Designing a minibinder against an AsnC/Lrp ligand binding domain

The target is the transcription regulator AsnC/Lrp ligand binding domain-containing protein.

Target sequence: MNCIFIQVRCRPGKTYEVADRIYEKEVVSELYSTSGEYDLLAKIYVPKGEDVGKYVNAIFVDIPDVDRTLTTLTFHAF

Starting binder: SNNVYRLPLETKGKDGRLVSYAIVLEIDPQGNIRAKAEGAPDVKQADVERHLRAMLKMIGIDAEIEVEPSDSPDGYTIVVRPRQ

Folding the sequences together gives this model.
């Protein structure tokens, strides 16, 4: 499995609701609230052979109040 | 919605020294793709092309690419044209 990191910018006042919905997907290894341009940071392991774009889209397609995501891709863990 | 993907990279630059840069893809709700190489003026063009193709494969995007040297601080102009 490879991991990715997703930063999520939420509609103001909606961060906890978005975090709950992400958590309910049961795909996150770790989920944190953050300061700055983004409100949440998620660490997610993508199963080998899965298209990262398809996997990420399936997580967020039905979650309201998400303004923007930034997915940081990785090649491998050290 | 607004999907951004970032691939941070380390590679040997034009002068043989290790250079850190990133490729960023932004995909709008209509499926249009905007791409750039952040911090790549010292990165070889062939390496930018190779890394961009690897990134597109990881994300699952089938596209034609054009990478050309540029005056910008990013070092390159990138065009990505999805085949679908």

All structures and binding effects here are computed rather than measured, and may be mistaken.

Step 1. Problem: Say whether the swaps L7M, R17T and I59L raise the starting binder's affinity. Solution: They don't; they lower predicted binding, so the starting design remains the incumbent, the best so far. In the binder's helix, Leu59 keeps Ile59's contact with target Leu73 and adds Val52, but loses a backbone hydrogen bond to target Gly53, which may be the cost. Binder Met7 rests on target Leu73 and Phe75 as leucine does, and position 17 makes no lasting contact either way.

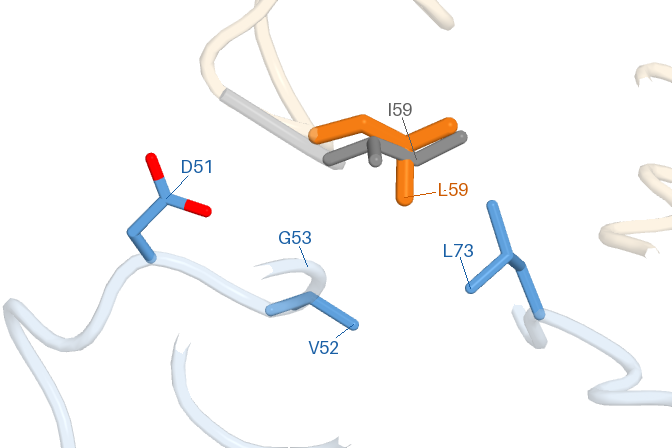
The I59L swap beside target Asp51, Val52, Gly53 and Leu73, with the old side chain gray, the new one orange and target residues blue. Only one of the repeated predictions is pictured each time, with dashes for its possible hydrogen bonds; the text goes by what most predictions agree on, which may be fewer bonds.

Step 2. Problem: Predict the consequence of R6E, L7A, E26P and I59V for target engagement. Solution: Probably no change, and the incumbent stays. Binder Glu6 keeps the backbone hydrogen bonds to target Thr71 and Leu73, and adds packing against Leu70 and Thr72 and a hydrogen bond to the latter. These gains may offset two losses: the shorter Ala7 no longer reaches target Leu73, and Pro26 gives up a salt bridge to target Arg68. Binder Val59 keeps isoleucine's contacts.

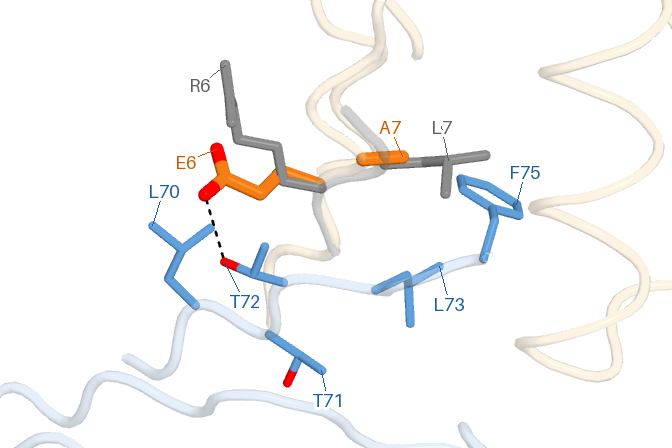
R6E and L7A beside target Leu70, Thr71, Thr72, Leu73 and Phe75.

Step 3. Problem: Is the variant with N3H, M58I and I59L a gain or a loss for binding? Solution: A predicted gain, and it becomes the incumbent. Binder His3 keeps asparagine's hydrogen bond to target Thr69 and, with its larger ring, also packs against Thr69 and Phe60. Binder Ile58 trades target Phe75 for Val52, and Leu59 reaches target Val52 while this time keeping the Gly53 bond. Binder Ser1 and Tyr5 also gain contact with target Val66 and Val56, respectively. Broader nonpolar packing is a plausible cause, though no single swap can take the credit.

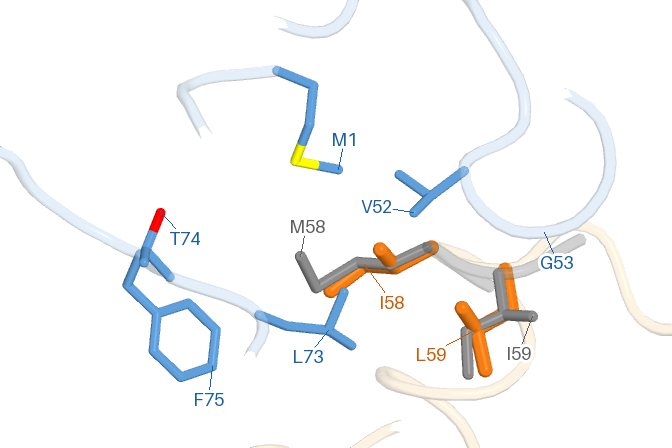
M58I and I59L beside target Val52, Gly53, Leu73 and Phe75.

Step 4. Problem: Do S1M, V4A, Y5R and I58V hurt binding? Solution: Yes, predicted binding falls sharply, and no reliable bound structure emerges. In the incumbent's first strand, Val4 lies against target Arg68 and Leu70, and Tyr5 against target Gly53, Val56 and Thr71. Shrinking one and putting a charge on the other could loosen that strand, although the swaps at binder positions 1 and 58 also alter contact residues.

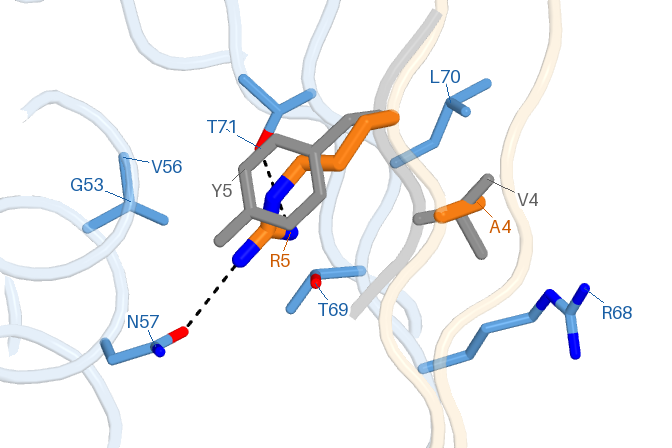
Y5R and V4A beside target Gly53, Val56, Arg68, Leu70 and Thr71.

Step 5. Problem: Say whether Y5F, T11V, K57E and I58M raise binding. Solution: They don't; predicted binding is flat, and none is kept. Binder Phe5 touches the same target residues as tyrosine, suggesting that the ring matters more than the hydroxyl. Binder Met58 keeps the backbone bond to target Val52 but shifts its packing to Leu73 and Phe75, apparently an even exchange of nonpolar partners. Binder positions 11 and 57 have no steady hold on the target before or after.

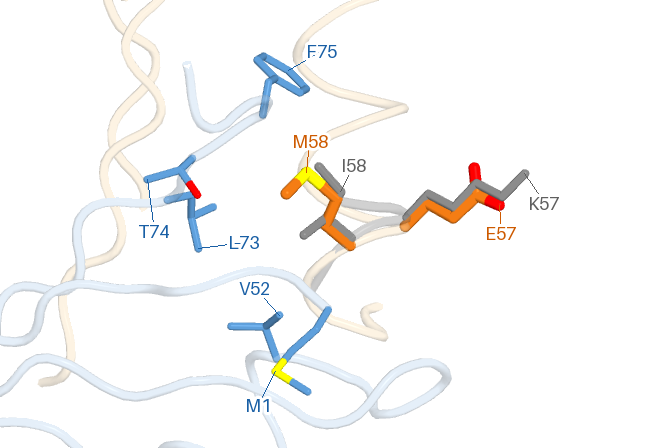
I58M and K57E beside target Val52, Leu73 and Phe75.

Step 6. Problem: Predict the consequence of V4D, E26D, L59V and G60S for target engagement. Solution: Much weaker engagement is expected. The salt bridge to target Arg68 passes from binder position 26 to Asp4, and binder Ser60 gains a hydrogen bond to target Asp51. However, Val59 only grazes the target, Ile58 loses its backbone bond to target Val52, and Tyr5 leaves target Gly53 and Val56. The new polar contacts seem a poor substitute for a close fit against the target's helix.

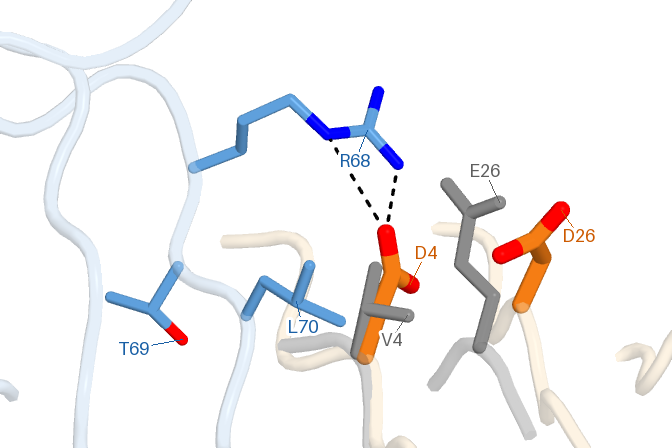
V4D and E26D beside target Arg68, Thr69 and Leu70.

Step 7. Problem: Would you call R6M, L9A, I58R and G60S a gain or a loss? Solution: A loss, by prediction. Binder Arg58 bonds to the backbone of target Thr74 in place of holding Val52, and Ala9 loses leucine's contact with target Phe75. Binder Leu7 also leaves target Leu73, and Leu59 loses its bond to target Gly53. New contacts from Met6 to target Thr72 and from Ser60 to target Asp51 apparently cannot repay the disturbed hydrophobic cluster.

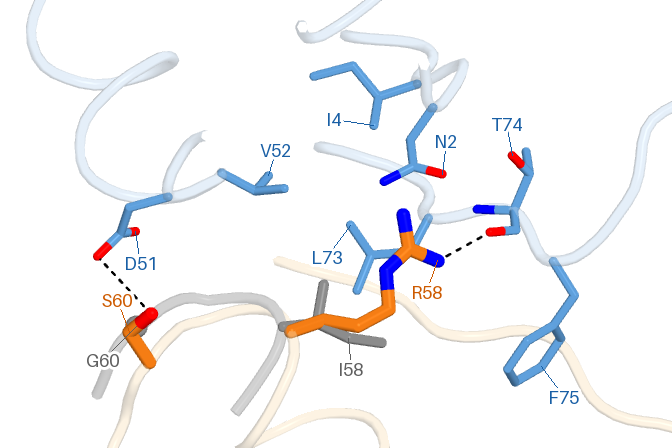
I58R and G60S beside target Asp51, Val52, Leu73, Thr74 and Phe75.

Step 8. Problem: Do H3Q, R6K, E26K and L59F hurt binding? Solution: Yes, severely in the prediction, which cannot place the binder with confidence. Binder Lys26 puts a positive charge where glutamate pairs with target Arg68, and Phe59 may be too bulky for leucine's place against target Val52 and Leu73. Binder Gln3 also removes the ring next to target Phe60. Any of these could contribute.

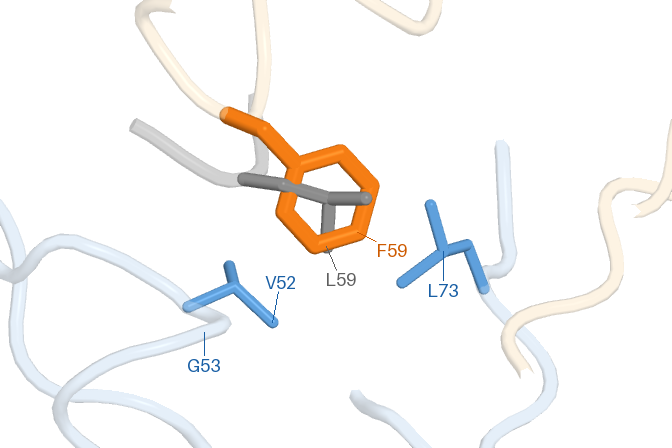
L59F beside target Val52, Gly53 and Leu73.

Step 9. Problem: Say whether S1I, V4M, Y5S and I58R raise binding. Solution: They don't; they greatly lower predicted binding, leaving no dependable complex to inspect. Serine is probably too small to cover target Gly53, Val56 and Thr71 as binder Tyr5 does. Binder Arg58, as in step 7, brings a charge to a nonpolar contact with target Val52. The effects at positions 1 and 4 cannot be separated from these.

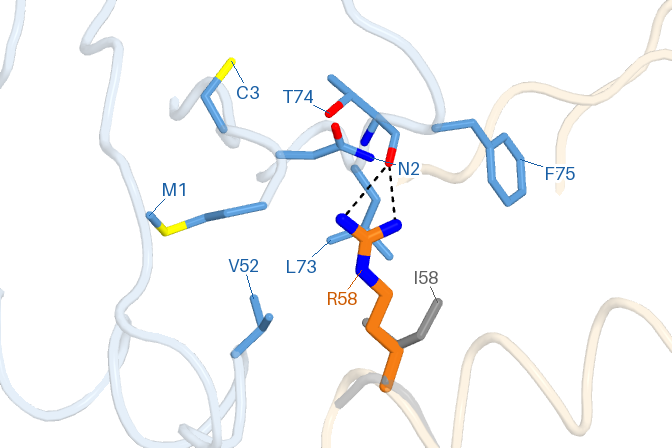
I58R beside target Val52, Leu73, Thr74 and Phe75.

Step 10. Problem: Predict the consequence of L7M, K12E, A35V and D42E for target engagement. Solution: Stronger engagement is predicted, and all four swaps enter the incumbent. Binder Met7, flexible and nonpolar, takes over leucine's contacts with target Leu73 and Phe75, while the other three positions have no regular target partner before or after. The contacts do not explain the gain, and L7M also appears in the losing step 1, so it cannot be credited alone.

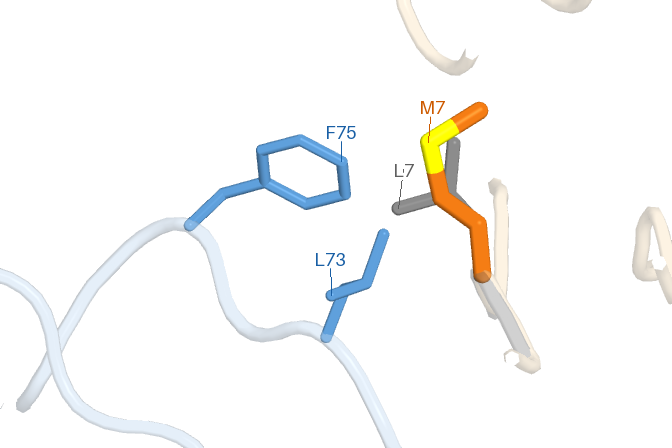
L7M beside target Leu73 and Phe75.

Step 11. Problem: In your view, are Q30D, I65V and V79R a gain or a loss? Solution: Seemingly neither; the prediction is a wash, and the incumbent stands. Binder position 30 lies in a loop, and positions 65 and 79 in the fourth and fifth strands. Neither the old nor the new side chains engage the target consistently, which fits the flat result.

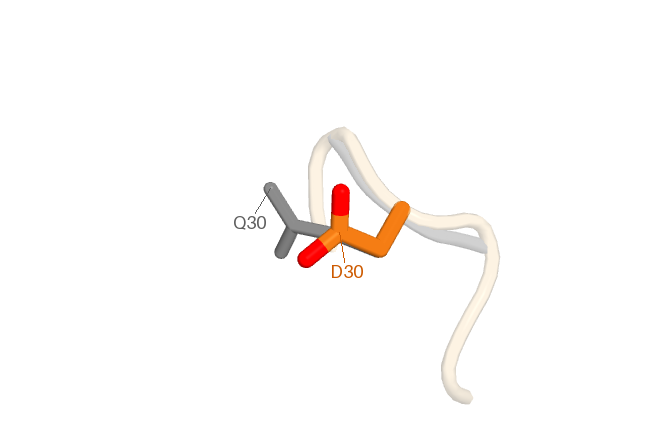
Q30D, with no target residue close enough to be drawn.

Step 12. Problem: Do H3E, Y5N and I58Y hurt binding? Solution: Yes, modelled binding suffers badly, and the binder's placement becomes uncertain. Its first strand loses two rings at once, His3 against target Phe60 and Tyr5 against target Gly53 and Val56. Glutamate and asparagine offer little nonpolar surface in return. Binder Tyr58 may also crowd the spot beside target Val52 that isoleucine fills.

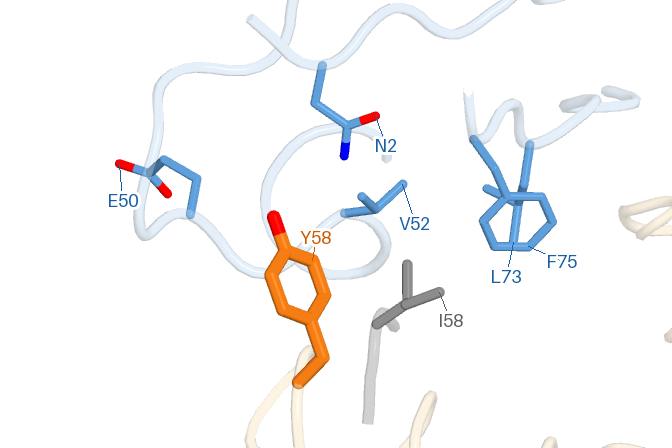
I58Y, laid onto the earlier design's pose, beside target Val52, Leu73 and Phe75.

Step 13. Problem: Say whether Y5H, M7I, E26D and K57Y raise binding. Solution: They don't; computed binding drops steeply, with no trustworthy bound arrangement. Binder His5 keeps a ring, but one smaller and more polar than those of tyrosine and phenylalanine. Binder Asp26 may fall short of target Arg68, as in step 6, and branched Ile7 may fit target Leu73 and Phe75 differently from methionine. Binder Lys57 has only a glancing contact with target Asp51 to lose.

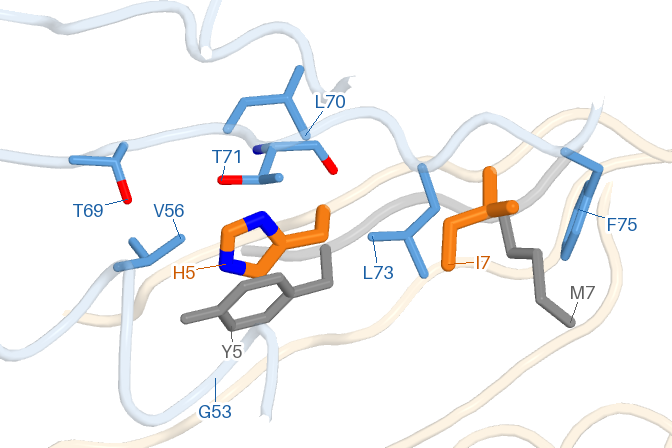
Y5H and M7I, laid onto the earlier design's pose, beside target Gly53, Val56, Thr71, Leu73 and Phe75.

Step 14. Problem: Predict the consequence of H3Q, I58S and L59S for target engagement. Solution: Far weaker engagement is expected, and no convincing complex forms in the model. The incumbent's Ile58 and Leu59 together cover target Val52 and Leu73. Two small polar serines would likely leave that greasy patch exposed, while Gln3 may give up histidine's packing against target Phe60.

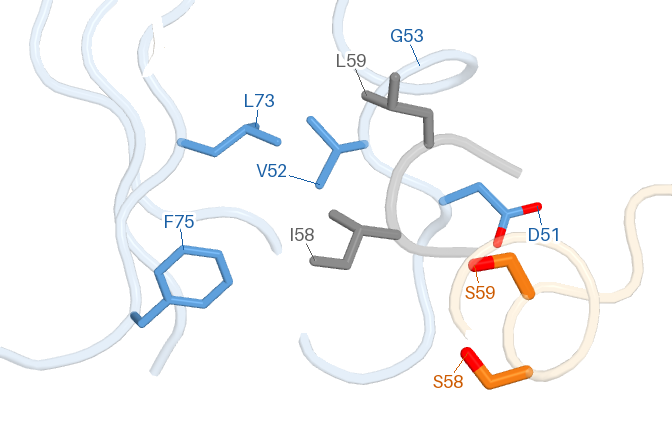
I58S and L59S, laid onto the earlier design's pose, beside target Val52, Gly53, Leu73 and Phe75.

Step 15. Problem: Is the variant with S1M, H3L, M7W and L59K a gain or a loss? Solution: A large predicted loss, without a clear binding geometry. Binder Lys59 would press a charge against target Val52 and Leu73, which offer nothing to balance it. Binder Leu3 cannot make a side-chain hydrogen bond to target Thr69, and Trp7 may overfill methionine's place by target Leu73 and Phe75. How the blame divides is unknown.

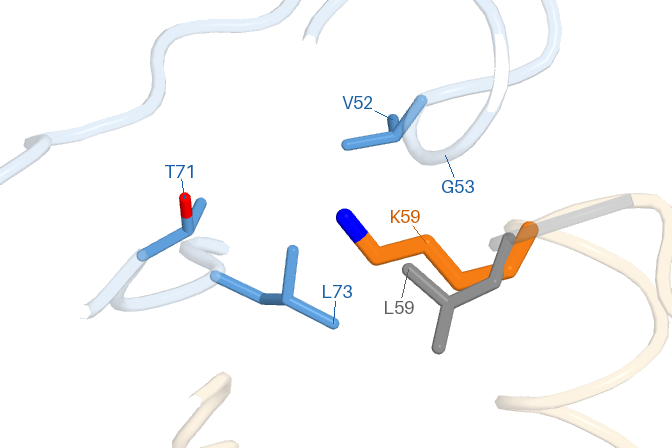
L59K, laid onto the earlier design's pose, beside target Val52, Gly53, Thr71 and Leu73.

Step 16. Problem: Do S1Q, K44R, A54E and T77R hurt binding? Solution: No, they are predicted to help, and this variant becomes the incumbent. Binder Ser1 touches only target Val66. The longer Gln1 keeps that contact, lies against target Phe60, and hydrogen bonds to the backbone of target Phe60 and Ile63, a role that suits its amide. The other three positions make no persistent target contact, so Gln1 is the likeliest contributor, though it is not tested alone.

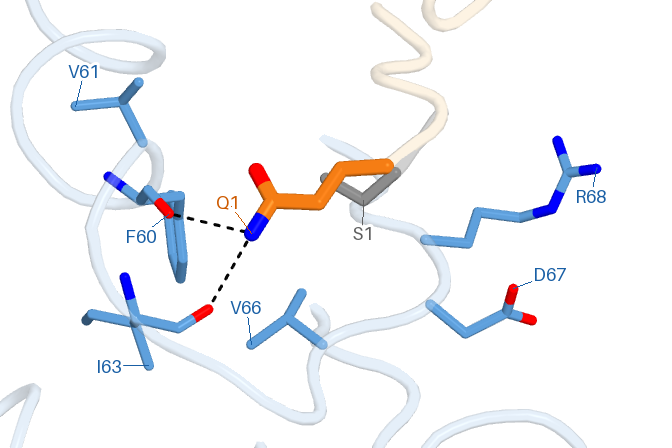
S1Q beside target Phe60, Ile63 and Val66.

Step 17. Problem: Say whether Q1V, H3L, V4Q and I58W raise binding. Solution: They don't; predicted binding is far lower, and the model settles on no firm complex. Binder Val1 and Leu3 lack the polar groups with which Gln1 and His3 can bond to the target. Conversely, Gln4 brings an amide to valine's packing site on target Arg68 and Leu70. Binder Trp58 may also be too large beside target Val52 and Phe75.

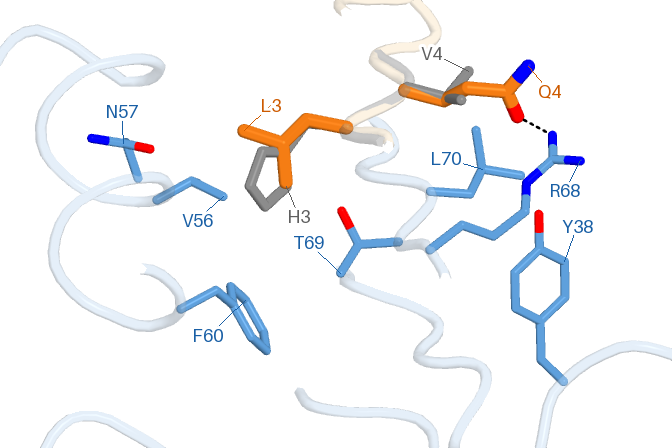
V4Q and H3L beside target Phe60, Arg68, Thr69 and Leu70.

Step 18. Problem: Predict the consequence of Q1A, H3M, Y5Q and G60R for target engagement. Solution: Much weaker engagement is computed, and the new contacts cannot be read reliably. Binder Ala1 and Met3 probably undo the mix of packing and hydrogen bonds around target Phe60 and Thr69, while Gln5 removes the ring against target Val56. Binder Arg60 might pair with target Asp51, but no rescue is evident.

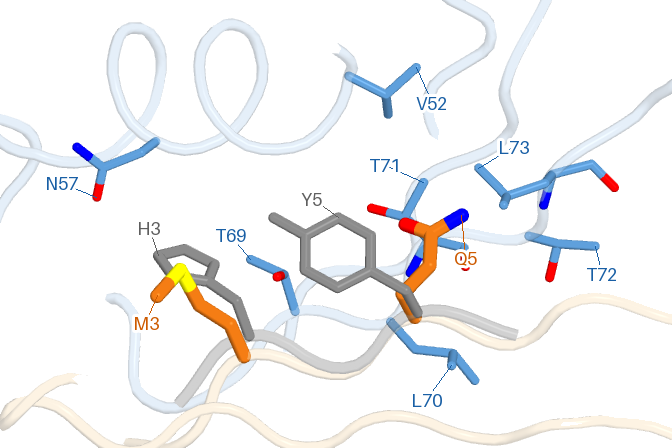
Y5Q and H3M, laid onto the earlier design's pose, beside target Val52, Asn57, Thr69 and Thr71.

Step 19. Problem: Would you judge Y5E, R6D, E26D and K57Q a gain or a loss? Solution: A heavy predicted loss, with no credible docked structure. Binder Glu5 puts a carboxylate where tyrosine covers target Gly53 and Val56, and Asp26 shortens the partner of target Arg68. Binder position 6 bonds through its backbone and accepts glutamate in step 2, so any harm from Asp6 may reflect aspartate's poor suitability for strands more than its charge.

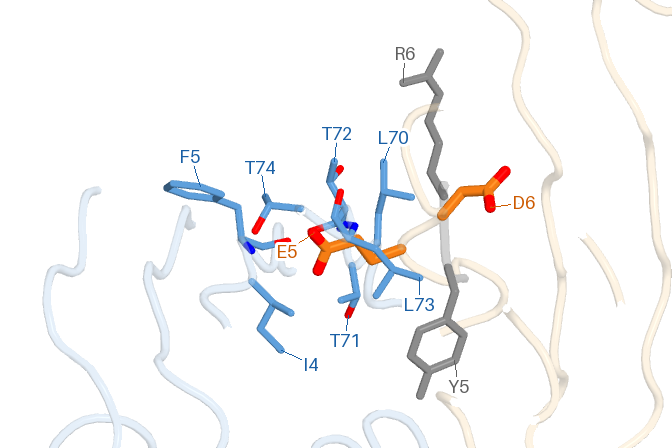
Y5E and R6D, laid onto the earlier design's pose, beside target Leu70, Thr71, Thr72 and Leu73.

The best design overall is the incumbent from step 16, which carries the swaps of steps 3, 10 and 16. It is predicted to bind far better than the starting design, with a confidently modelled interface.

Final binder: QNHVYRMPLETEGKDGRLVSYAIVLEIDPQGNIRVKAEGAPEVRQADVERHLREMLKILGIDAEIEVEPSDSPDGYRIVVRPRQ

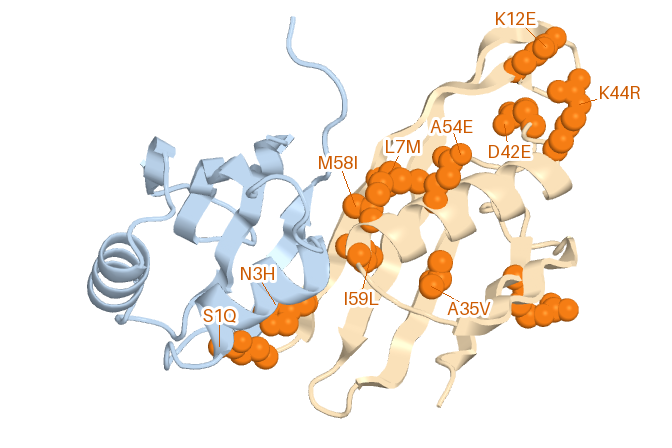
The whole final complex, with the target pale blue, the binder pale orange and the side chains that differ from the start as orange spheres.

The predictions favor a binder whose first strand pairs with the target's strand, through backbone hydrogen bonds from binder positions 2, 4 and 6 to target Asp67, Thr69, Thr71 and Leu73. Near target Phe60, they favor side chains that both pack and hydrogen bond, as binder Gln1 and His3 do. They also favor valine at binder position 4 and tyrosine or phenylalanine at 5; every other residue tried at either belongs to a far poorer variant.

Around target Val52, Leu73 and Phe75, the predictions favor medium-sized nonpolar side chains: methionine or leucine at binder position 7, isoleucine or methionine at 58, and leucine at 59 with its backbone bond to target Gly53 intact. Binder Pro8 and Met55, never varied, add packing on target Thr72 and Leu73. Binder Glu26 supplies a salt bridge to target Arg68, though one variant loses it at no net cost.

The predictions disfavor losing the six-membered ring at binder position 5, replacing Val4 or His3, and putting charged, small polar or bulky aromatic residues at 58 and 59. Because the swaps always come in groups, each of these preferences is an inference from combined changes.